Mutating a nanobody against a DUF523 protein

The target is a DUF523 domain-containing protein from Tissierellia bacterium.

Target sequence: MKLLISACLLGTPCRYNAEALKKINLYDFELYPLCPEILGGFPTPRPPSERQDKKVVNIRGEDVSEGFYLGAHAALDFMRKENIQMALLKENSPSCGVRSIYDGSFTGRKIKGRGIFTELLLENGYRVYSENQIEILKEELDEKKKKENQSGP

Starting nanobody, numbered sequentially: QVQLVESGGGLVQAGGSLRLSCAASGRTEYIAAMGWFRQAPGKEREFVAAINLSDGSTYYADSVKGRFTISRDNAKNTVYLQMNSLKPEDTAVYYCAAGLVAAGGGYSELFFPYWGQGTQVTVSS

Here is the predicted structure of the unmutated complex.
């Protein structure tokens, strides 16, 4: 089962539910780690960014929306070409947030909302989960394993 | 789709040298890192070396530092592993791997969606 994953979920620490990731063996997936912001031309490291409605602004006050939309479309194009139908994305990210994002004030305040890439994927019929929805993703993996074992060679 | 083809494996005496090559083809425009892993009989596959294709930064497992060197060609479609001062413990199948992101270290198999078929390296005592 192919799974696009936010690269930071595999890397150095971010504030995510690490206990939830223990509930699933990522080695059971054909993983495609990706960063939409890098595809949009942003460096690593880069100033923090937060979404403001249809715009994305970084902590320096610069409008960085174009790079976010370019990166999201490049990532979607990659998923189409590789026939990837699912993504596990980092919650609260301006690109990747699934149920919540920071509110654009750079004060740590969260609101209900989606990242730019998540929104694009959902509009195009892709299945999207965050690290907070691992139980659902595990159920899909377990169901696929049962079907493969029952089908045989 | 990305295809990776390794070459350069073989039998060599302890203390000798080998140079492995890995050629990438297909949709390579998204590849940000390439590296080498190895798997000895009865062991888990382990990280050997990786290179960031954008800035050329290199990363090595402690067991090979100072003996192995990863490099790339100008077109960034081929990477090499120069293996010097080879030991019997280096005997393994060596796999080329390619990934869509470069890490700052701490590479694991999870970072690499694309893998070659492997090339056998045997170091006799």
């Amino acid at each position: 089962m192919k799974l696009l994953i936010s690269a930071c979920l595999l890397g150095t620490p971010c504030r995510y539910n690490a206990e939830a990731l223990k509930k699933i063996n990522l080695y059971d997936f054909e993983l495609y780690p990706l960063c939409p912001e890098i595809l949009g031309g942003f460096p690593t490291p880069r100033p923090p960014s937060e979404r403001q409605d249809k715009k994305v602004v970084n902590i320096r006050g610069e409008d960085v929306s174009e790079g976010f939309y370019l990166g999201a479309h490049a990532a979607l194009d990659f998923m189409r070409k590789e026939n990837i139908q699912m993504a596990l994305l980092k919650e609260n990210s301006p690109s990747c947030g699934v149920r919540s994002i920071y509110d654009g004030s750079f004060t740590g305040r969260k609101i209900k909302g989606r990242g730019i890439f998540t929104e694009l994927l959902l509009e195009n019929g892709y299945r999207v989960y965050s690290e907070n929805q691992i139980e659902i993703l595990k159920e899909e993996l377990d169901e696929k394993k049962k079907k493969e074992n029952q089908s045989g060679p | 789709q990305v295809q990776l083809v390794e070459s350069g494996g073989g039998l060599v005496q302890a203390g000798g040298s080998l140079r492995l090559s890995c050629a990438a083809s297909g949709r390579t425009e998204y590849i940000a890192a390439m590296g080498w892993f190895r798997q000895a009989p009865g062991k888990e596959r382990e990280f050997v070396a990786a290179i960031n294709l954008s800035d050329g930064s290199t990363y090595y497992a402690d067991s090979v530092k100072g003996r192995f060197t990863i490099s790339r060609d100008n077109a960034k479609n081929t990477v090499y592993l120069q293996m010097n001062s080879l030991k019997p413990e280096d005997t393994a199948v060596y796999y080329c791997a390619a990934g869509l992101v470069a890490a700052g270290g701490g590479y694991s198999e999870l970072f690499f969606p694309y893998w070659g078929q492997g090339t056998q390296v045997t170091v006799s005592s």

All structures and binding effects here are computed predictions, not experimental measurements.

1. Problem: Binder A32 (CDR1) and S54 (CDR2) make no steady target contact. If A32L and S54N were made, would binding suffer? Solution: Yes, predicted binding suffers greatly, and the starting design remains the running best. No reliable bound structure emerges, and the original contacts do not explain the loss.

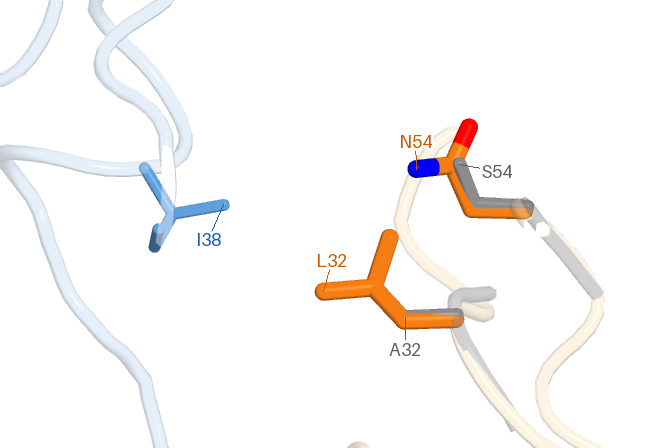
A32L and S54N are overlaid on the earlier pose near target I38, with old side chains gray, new ones orange and target residues blue. Only one of the repeated predictions is pictured each time, with dashes for its possible hydrogen bonds; the discussion ignores those that don't recur across predictions.

2. Problem: Binder D55 (CDR2) has no steady contact, while V101 (CDR3) rests against target A7, P33, L34 and C35. Evaluate D55G with V101I against the running best. Solution: The design probably underperforms and is dropped. Its placement is uncertain, but isoleucine may crowd valine's niche, or glycine may loosen CDR2.

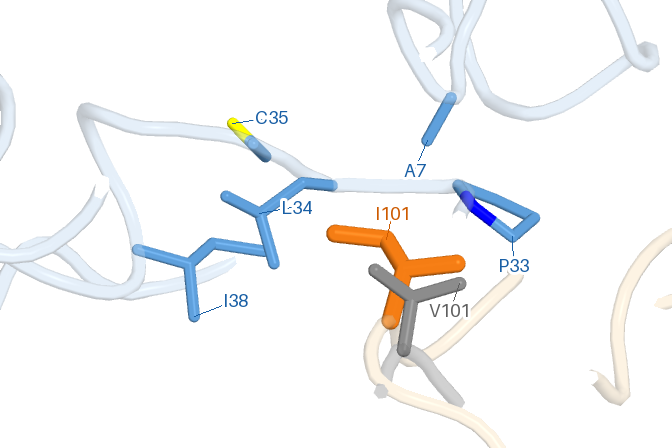
V101I is shown with target A7, P33, L34, C35 and I38.

3. Problem: Binder Y30 (CDR1) lies against target L39 and F78 and hydrogen-bonds to D77. In CDR3, F111 meets target L10 and G11, and Y114 grazes target Y32, F78 and E82. Would Y30E, F111Y and Y114I strengthen the grip? Solution: No, the predicted grip weakens sharply, leaving no dependable pose. Trading an aromatic ring for a negative charge beside target D77 may contribute.

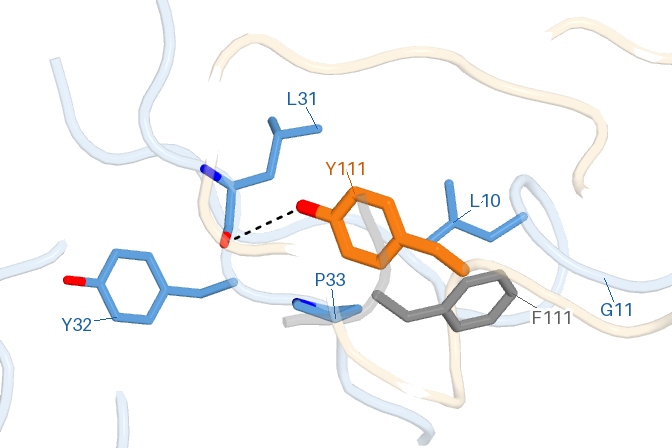
F111Y is shown with target L10, G11 and P33.

4. Problem: Binder R27 (CDR1) contacts target K81 and forms a salt bridge with E82, while L100 (CDR3) nestles among target Y32, P33, L34 and F78. Would binding suffer with R27N and L100R? Solution: Yes, it is expected to suffer badly. The binder cannot be placed reliably, perhaps because it loses a salt bridge while pushing a charge into a hydrophobic patch.

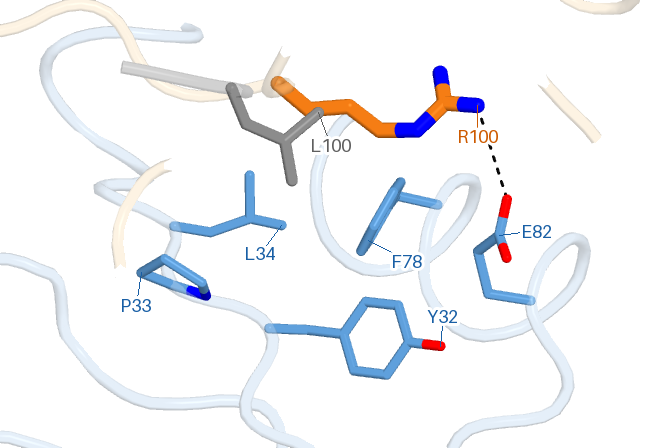
L100R is shown with target Y32, P33, L34 and F78.

5. Problem: Binder L110 (CDR3) sits against target L10, L26, Y27 and L31, and binder Y114 brushes target Y32, F78 and E82. How do L110Y and Y114E compare with the running best? Solution: They probably underperform by a wide margin. The new contacts are unresolved; tyrosine may be too bulky, and glutamate may repel target E82.

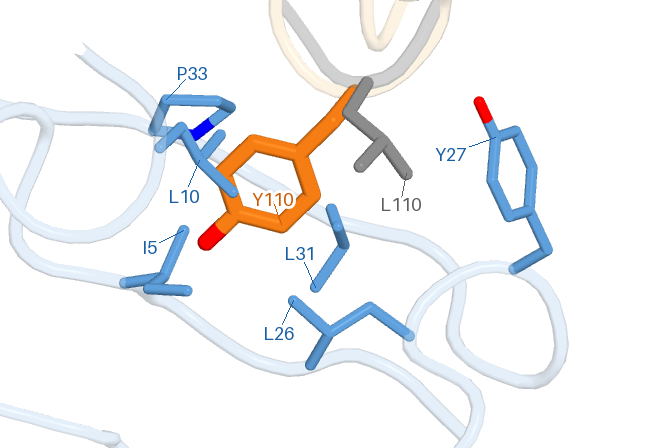
L110Y is overlaid on the earlier pose near target L10, L26, Y27 and L31.

6. Problem: Binder Y30 engages target L39, D77 and F78, E109 (CDR3) skims target Y27, and binder L110 covers the patch around that tyrosine. Would Y30R, E109N and L110V tighten binding? Solution: No, computed binding is much weaker. No convincing complex forms, possibly because both the binder's aromatic ring and leucine's reach are lost.

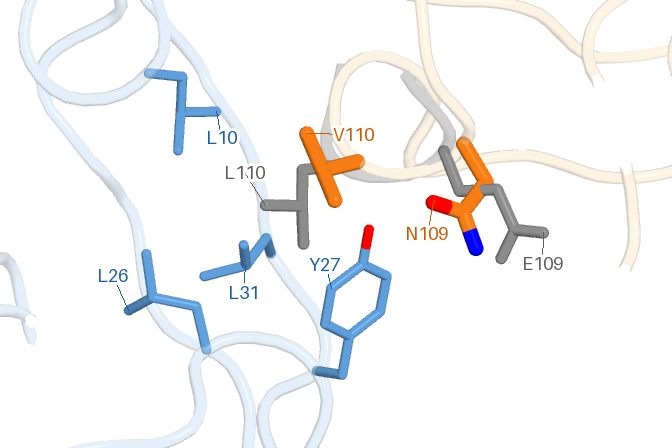
L110V and E109N are overlaid on the earlier pose near target L10, L26, Y27 and L31.

7. Problem: In CDR3, F111 contacts target L10 and G11, and P113 leans on target Y32. If F111W and P113W were made, would binding suffer? Solution: Yes, predicted binding falls steeply. The pose is uncertain, but two tryptophans may not fit, and removing proline may reshape the loop.

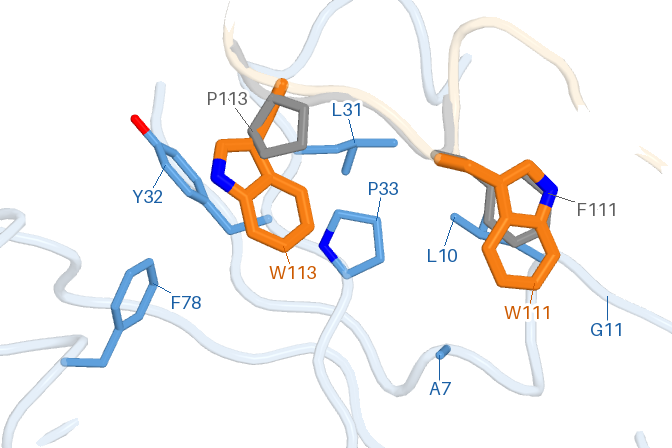
P113W and F111W are overlaid on the earlier pose near target L10, G11 and Y32.

8. Problem: Binder L110 and F111 share target L10 and cover the largely hydrophobic surface around it. Evaluate L110R with F111L. Solution: The pair probably underperforms the running best. No trustworthy pose results; arginine's charge plausibly suits this surface poorly, though the two effects cannot be separated.

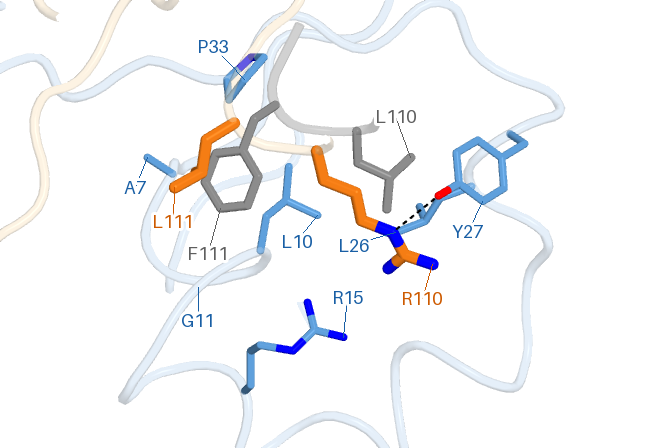
L110R and F111L are shown with target L10, G11, L26 and Y27.

9. Problem: Binder F111 meets target L10 and G11, while binder Y114 lightly touches target Y32, F78 and E82. Would F111K and Y114W strengthen the grip? Solution: No, the modelled grip is far weaker, so the starting design still leads. The contacts are unresolved, but burying lysine against target L10 could be costly, as could tryptophan's bulk.

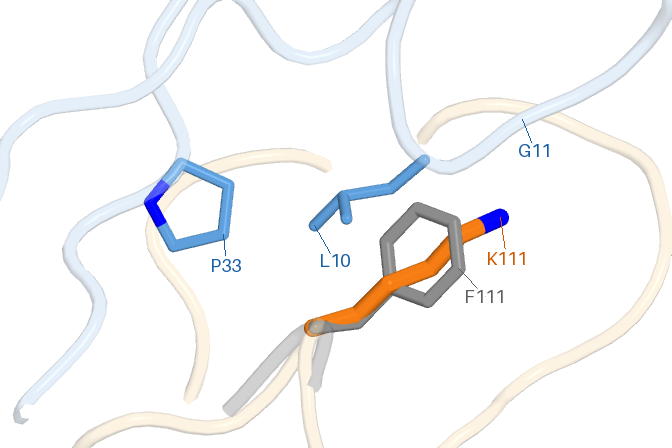
F111K is overlaid on the earlier pose near target L10, G11 and P33.

10. Problem: Binder S54 has no steady partner, and F111 lies against target L10 and G11. If S54R and F111L were made, would binding suffer? Solution: No, predicted binding actually improves, and both mutations enter the running best. Binder R54 just reaches target I38 and F42, while L111 keeps the contact with target L10. Arginine's length, a smaller hydrophobic side chain at 111, or both may help.

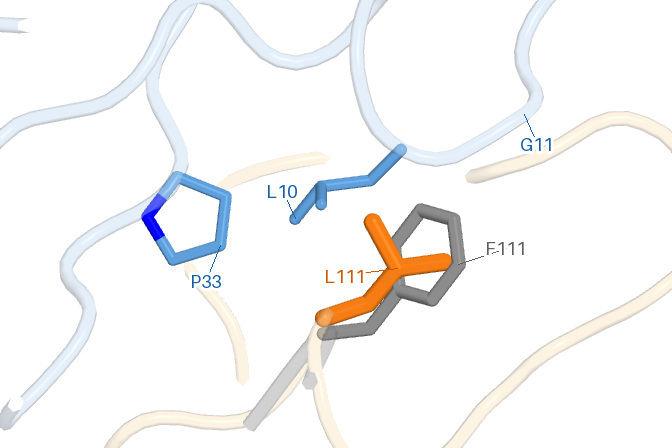
F111L is shown with target L10, G11 and P33.

11. Problem: Binder R54 grazes target I38 and F42, and binder E109 grazes target Y27. Evaluate R54S with E109D against the running best. Solution: The design probably falls far short and has no reliable pose. Such light contacts hardly explain the drop, though it hints that arginine contributes to the previous gain.

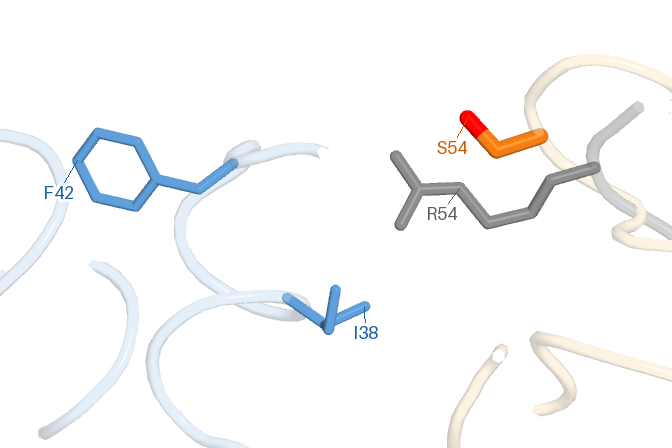
R54S is shown with target I38 and F42.

12. Problem: In CDR3, V101 meets target A7, P33 and L34, E109 skims target Y27, and Y114 now rests on target Y32. Would V101A, E109W and Y114K strengthen binding? Solution: No, it is predicted to weaken greatly. The placement is uncertain, but alanine and lysine may give up hydrophobic packing that tryptophan cannot replace.

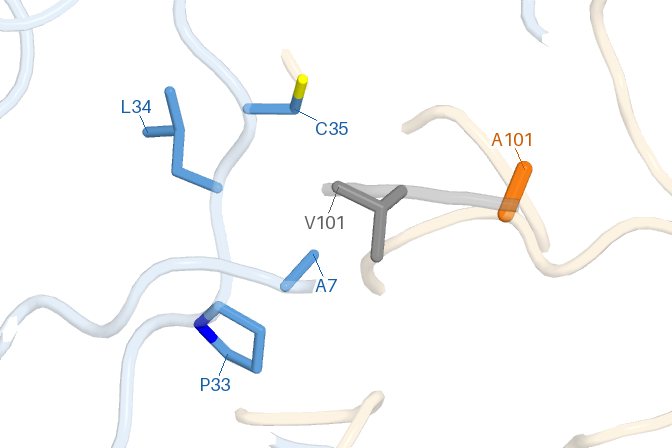
V101A is overlaid on the earlier pose near target A7, P33, L34 and C35.

13. Problem: Binder R54 brushes target I38 and F42, while binder L110 contacts target L10, Y27 and L31. Would binding suffer with R54L and L110V? Solution: Yes, computed binding suffers heavily, with no dependable pose. Both replacements are hydrophobic but shorter, so reach or shape may matter here.

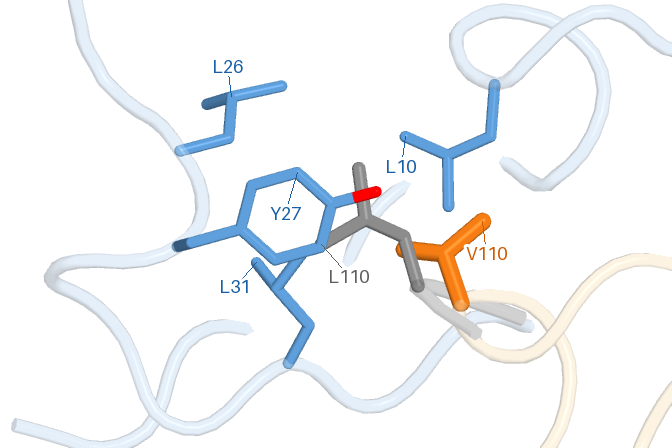
L110V is shown with target L10, L26, Y27 and L31.

14. Problem: Neither A32 (CDR1) nor A102 (CDR3) steadily touches the target. Evaluate A32L with A102P. Solution: This design probably outperforms the running best and replaces it. Binder P102 settles against target I38, which L32 also brushes, and binder R54 gains a hydrogen bond to that residue's backbone. Binder V101 loses its packing against target P33. Gathering around target I38 likely helps, and proline may stiffen CDR3. A32L also appears in design 1, so that loss cannot simply be blamed on leucine.

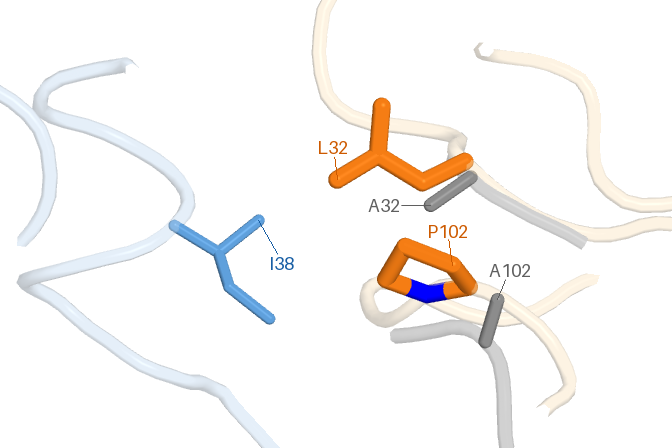
A102P and A32L are shown with target I38.

15. Problem: Binder R27 lies against target K81, hydrogen-bonds to its backbone and forms a salt bridge with target E82. Binder A33 (CDR1) and E109 currently have no steady contact. Would R27H, A33V and E109S strengthen the grip? Solution: Yes, the predicted grip strengthens, and all three are carried forward. Binder H27 only grazes target K81, S109 grazes target Y27, and V33 has no steady partner. Binder Y30 gains packing against target A74 and D77, although binder E29 nears the like-charged D77 and binder L100 loses packing against target Y32 and P33. CDR1 may sit better overall, but no single mutation can take the credit.

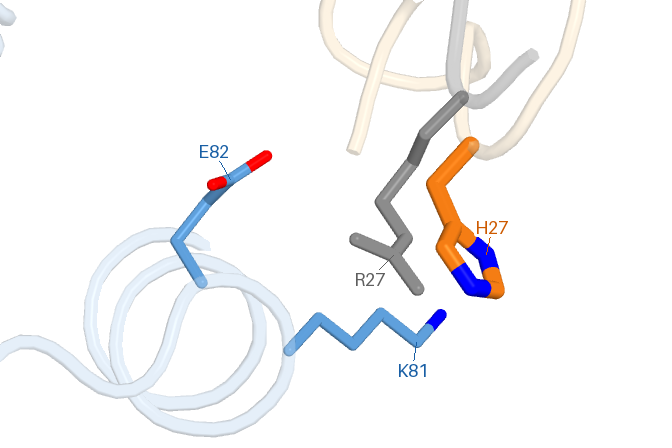
R27H is shown with target K81 and E82.

16. Problem: Binder L32 skims target I38 and L39, R54 hydrogen-bonds to the target's I38 backbone, and L110 rests on target Y27. If L32Y, R54N and L110K were made, would binding suffer? Solution: Yes, predicted binding suffers greatly, and the running best stands. Binder Y32 meets target I38, K110 still meets target Y27, and V101 gains target C35. However, N54 has no steady contact, and binder Y30 loses packing against target A74 and D77. These losses, and perhaps lysine's charge, seem to outweigh the gains, including relief of the like-charge pairing at binder E29.

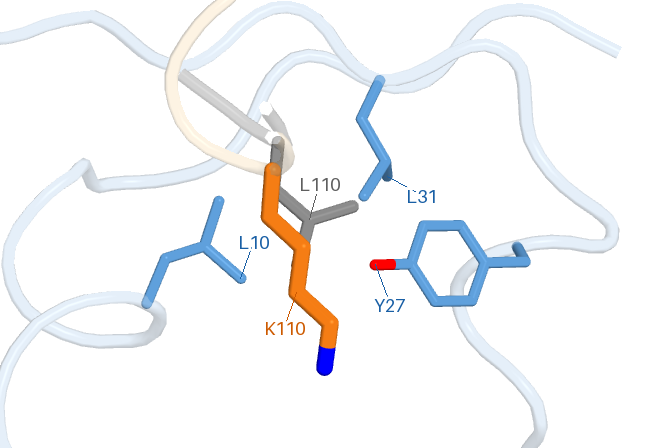
L110K is shown with target L10, Y27 and L31.

17. Problem: Binder R54 hydrogen-bonds to the target's I38 backbone, and L111 contacts target L10. Evaluate R54N with L111F. Solution: The pair probably underperforms the running best by a large margin. Binder F111 still meets target L10, whereas N54 has no steady partner, making the lost hydrogen bond the likelier cause, though it is not isolated.

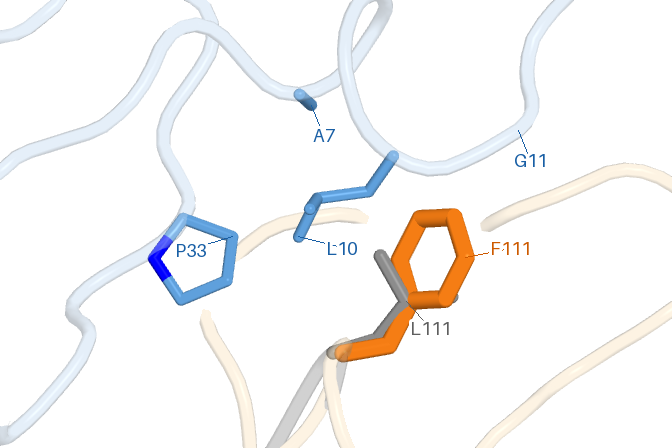
L111F is shown with target A7, L10, G11 and P33.

The overall best is design 15, which is predicted to bind far better than the start. It carries R27H, A32L, A33V, S54R, A102P, E109S and F111L.

Final sequence: QVQLVESGGGLVQAGGSLRLSCAASGHTEYILVMGWFRQAPGKEREFVAAINLRDGSTYYADSVKGRFTISRDNAKNTVYLQMNSLKPEDTAVYYCAAGLVPAGGGYSSLLFPYWGQGTQVTVSS

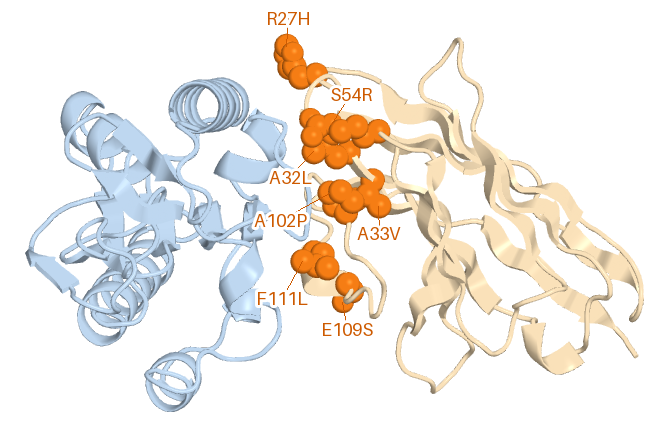
The final complex shows the target in pale blue and the binder in pale orange, with side chains that differ from the start as orange spheres.

For this target, the predictions favor a CDR3 with moderately sized hydrophobic side chains: L100 on target L34 and F78, V101 on target A7, P33 and L34, L110 on target Y27, and L111 on target L10. Binder prolines P102 and P113 cover target I38 and Y32, respectively.

Around this core, they favor side chains that can hydrogen-bond. Binder Y30 bonds to target D77 while packing against A74 and F78, binder Y114 bonds to target E82 while resting on target Y32, and a long arginine at binder position 54 reaches the target's I38 backbone. The binder's Q1 backbone also bonds to target E82, and its E29 forms a salt bridge with target K81, whereas the salt bridge from binder R27 appears dispensable.

The predictions disfavor designs that put charges at binder positions 30, 100, 110, 111 or 114, resize V101 or L110, add tryptophans to CDR3, or replace R54. Because every design combines mutations, each of these preferences remains an inference.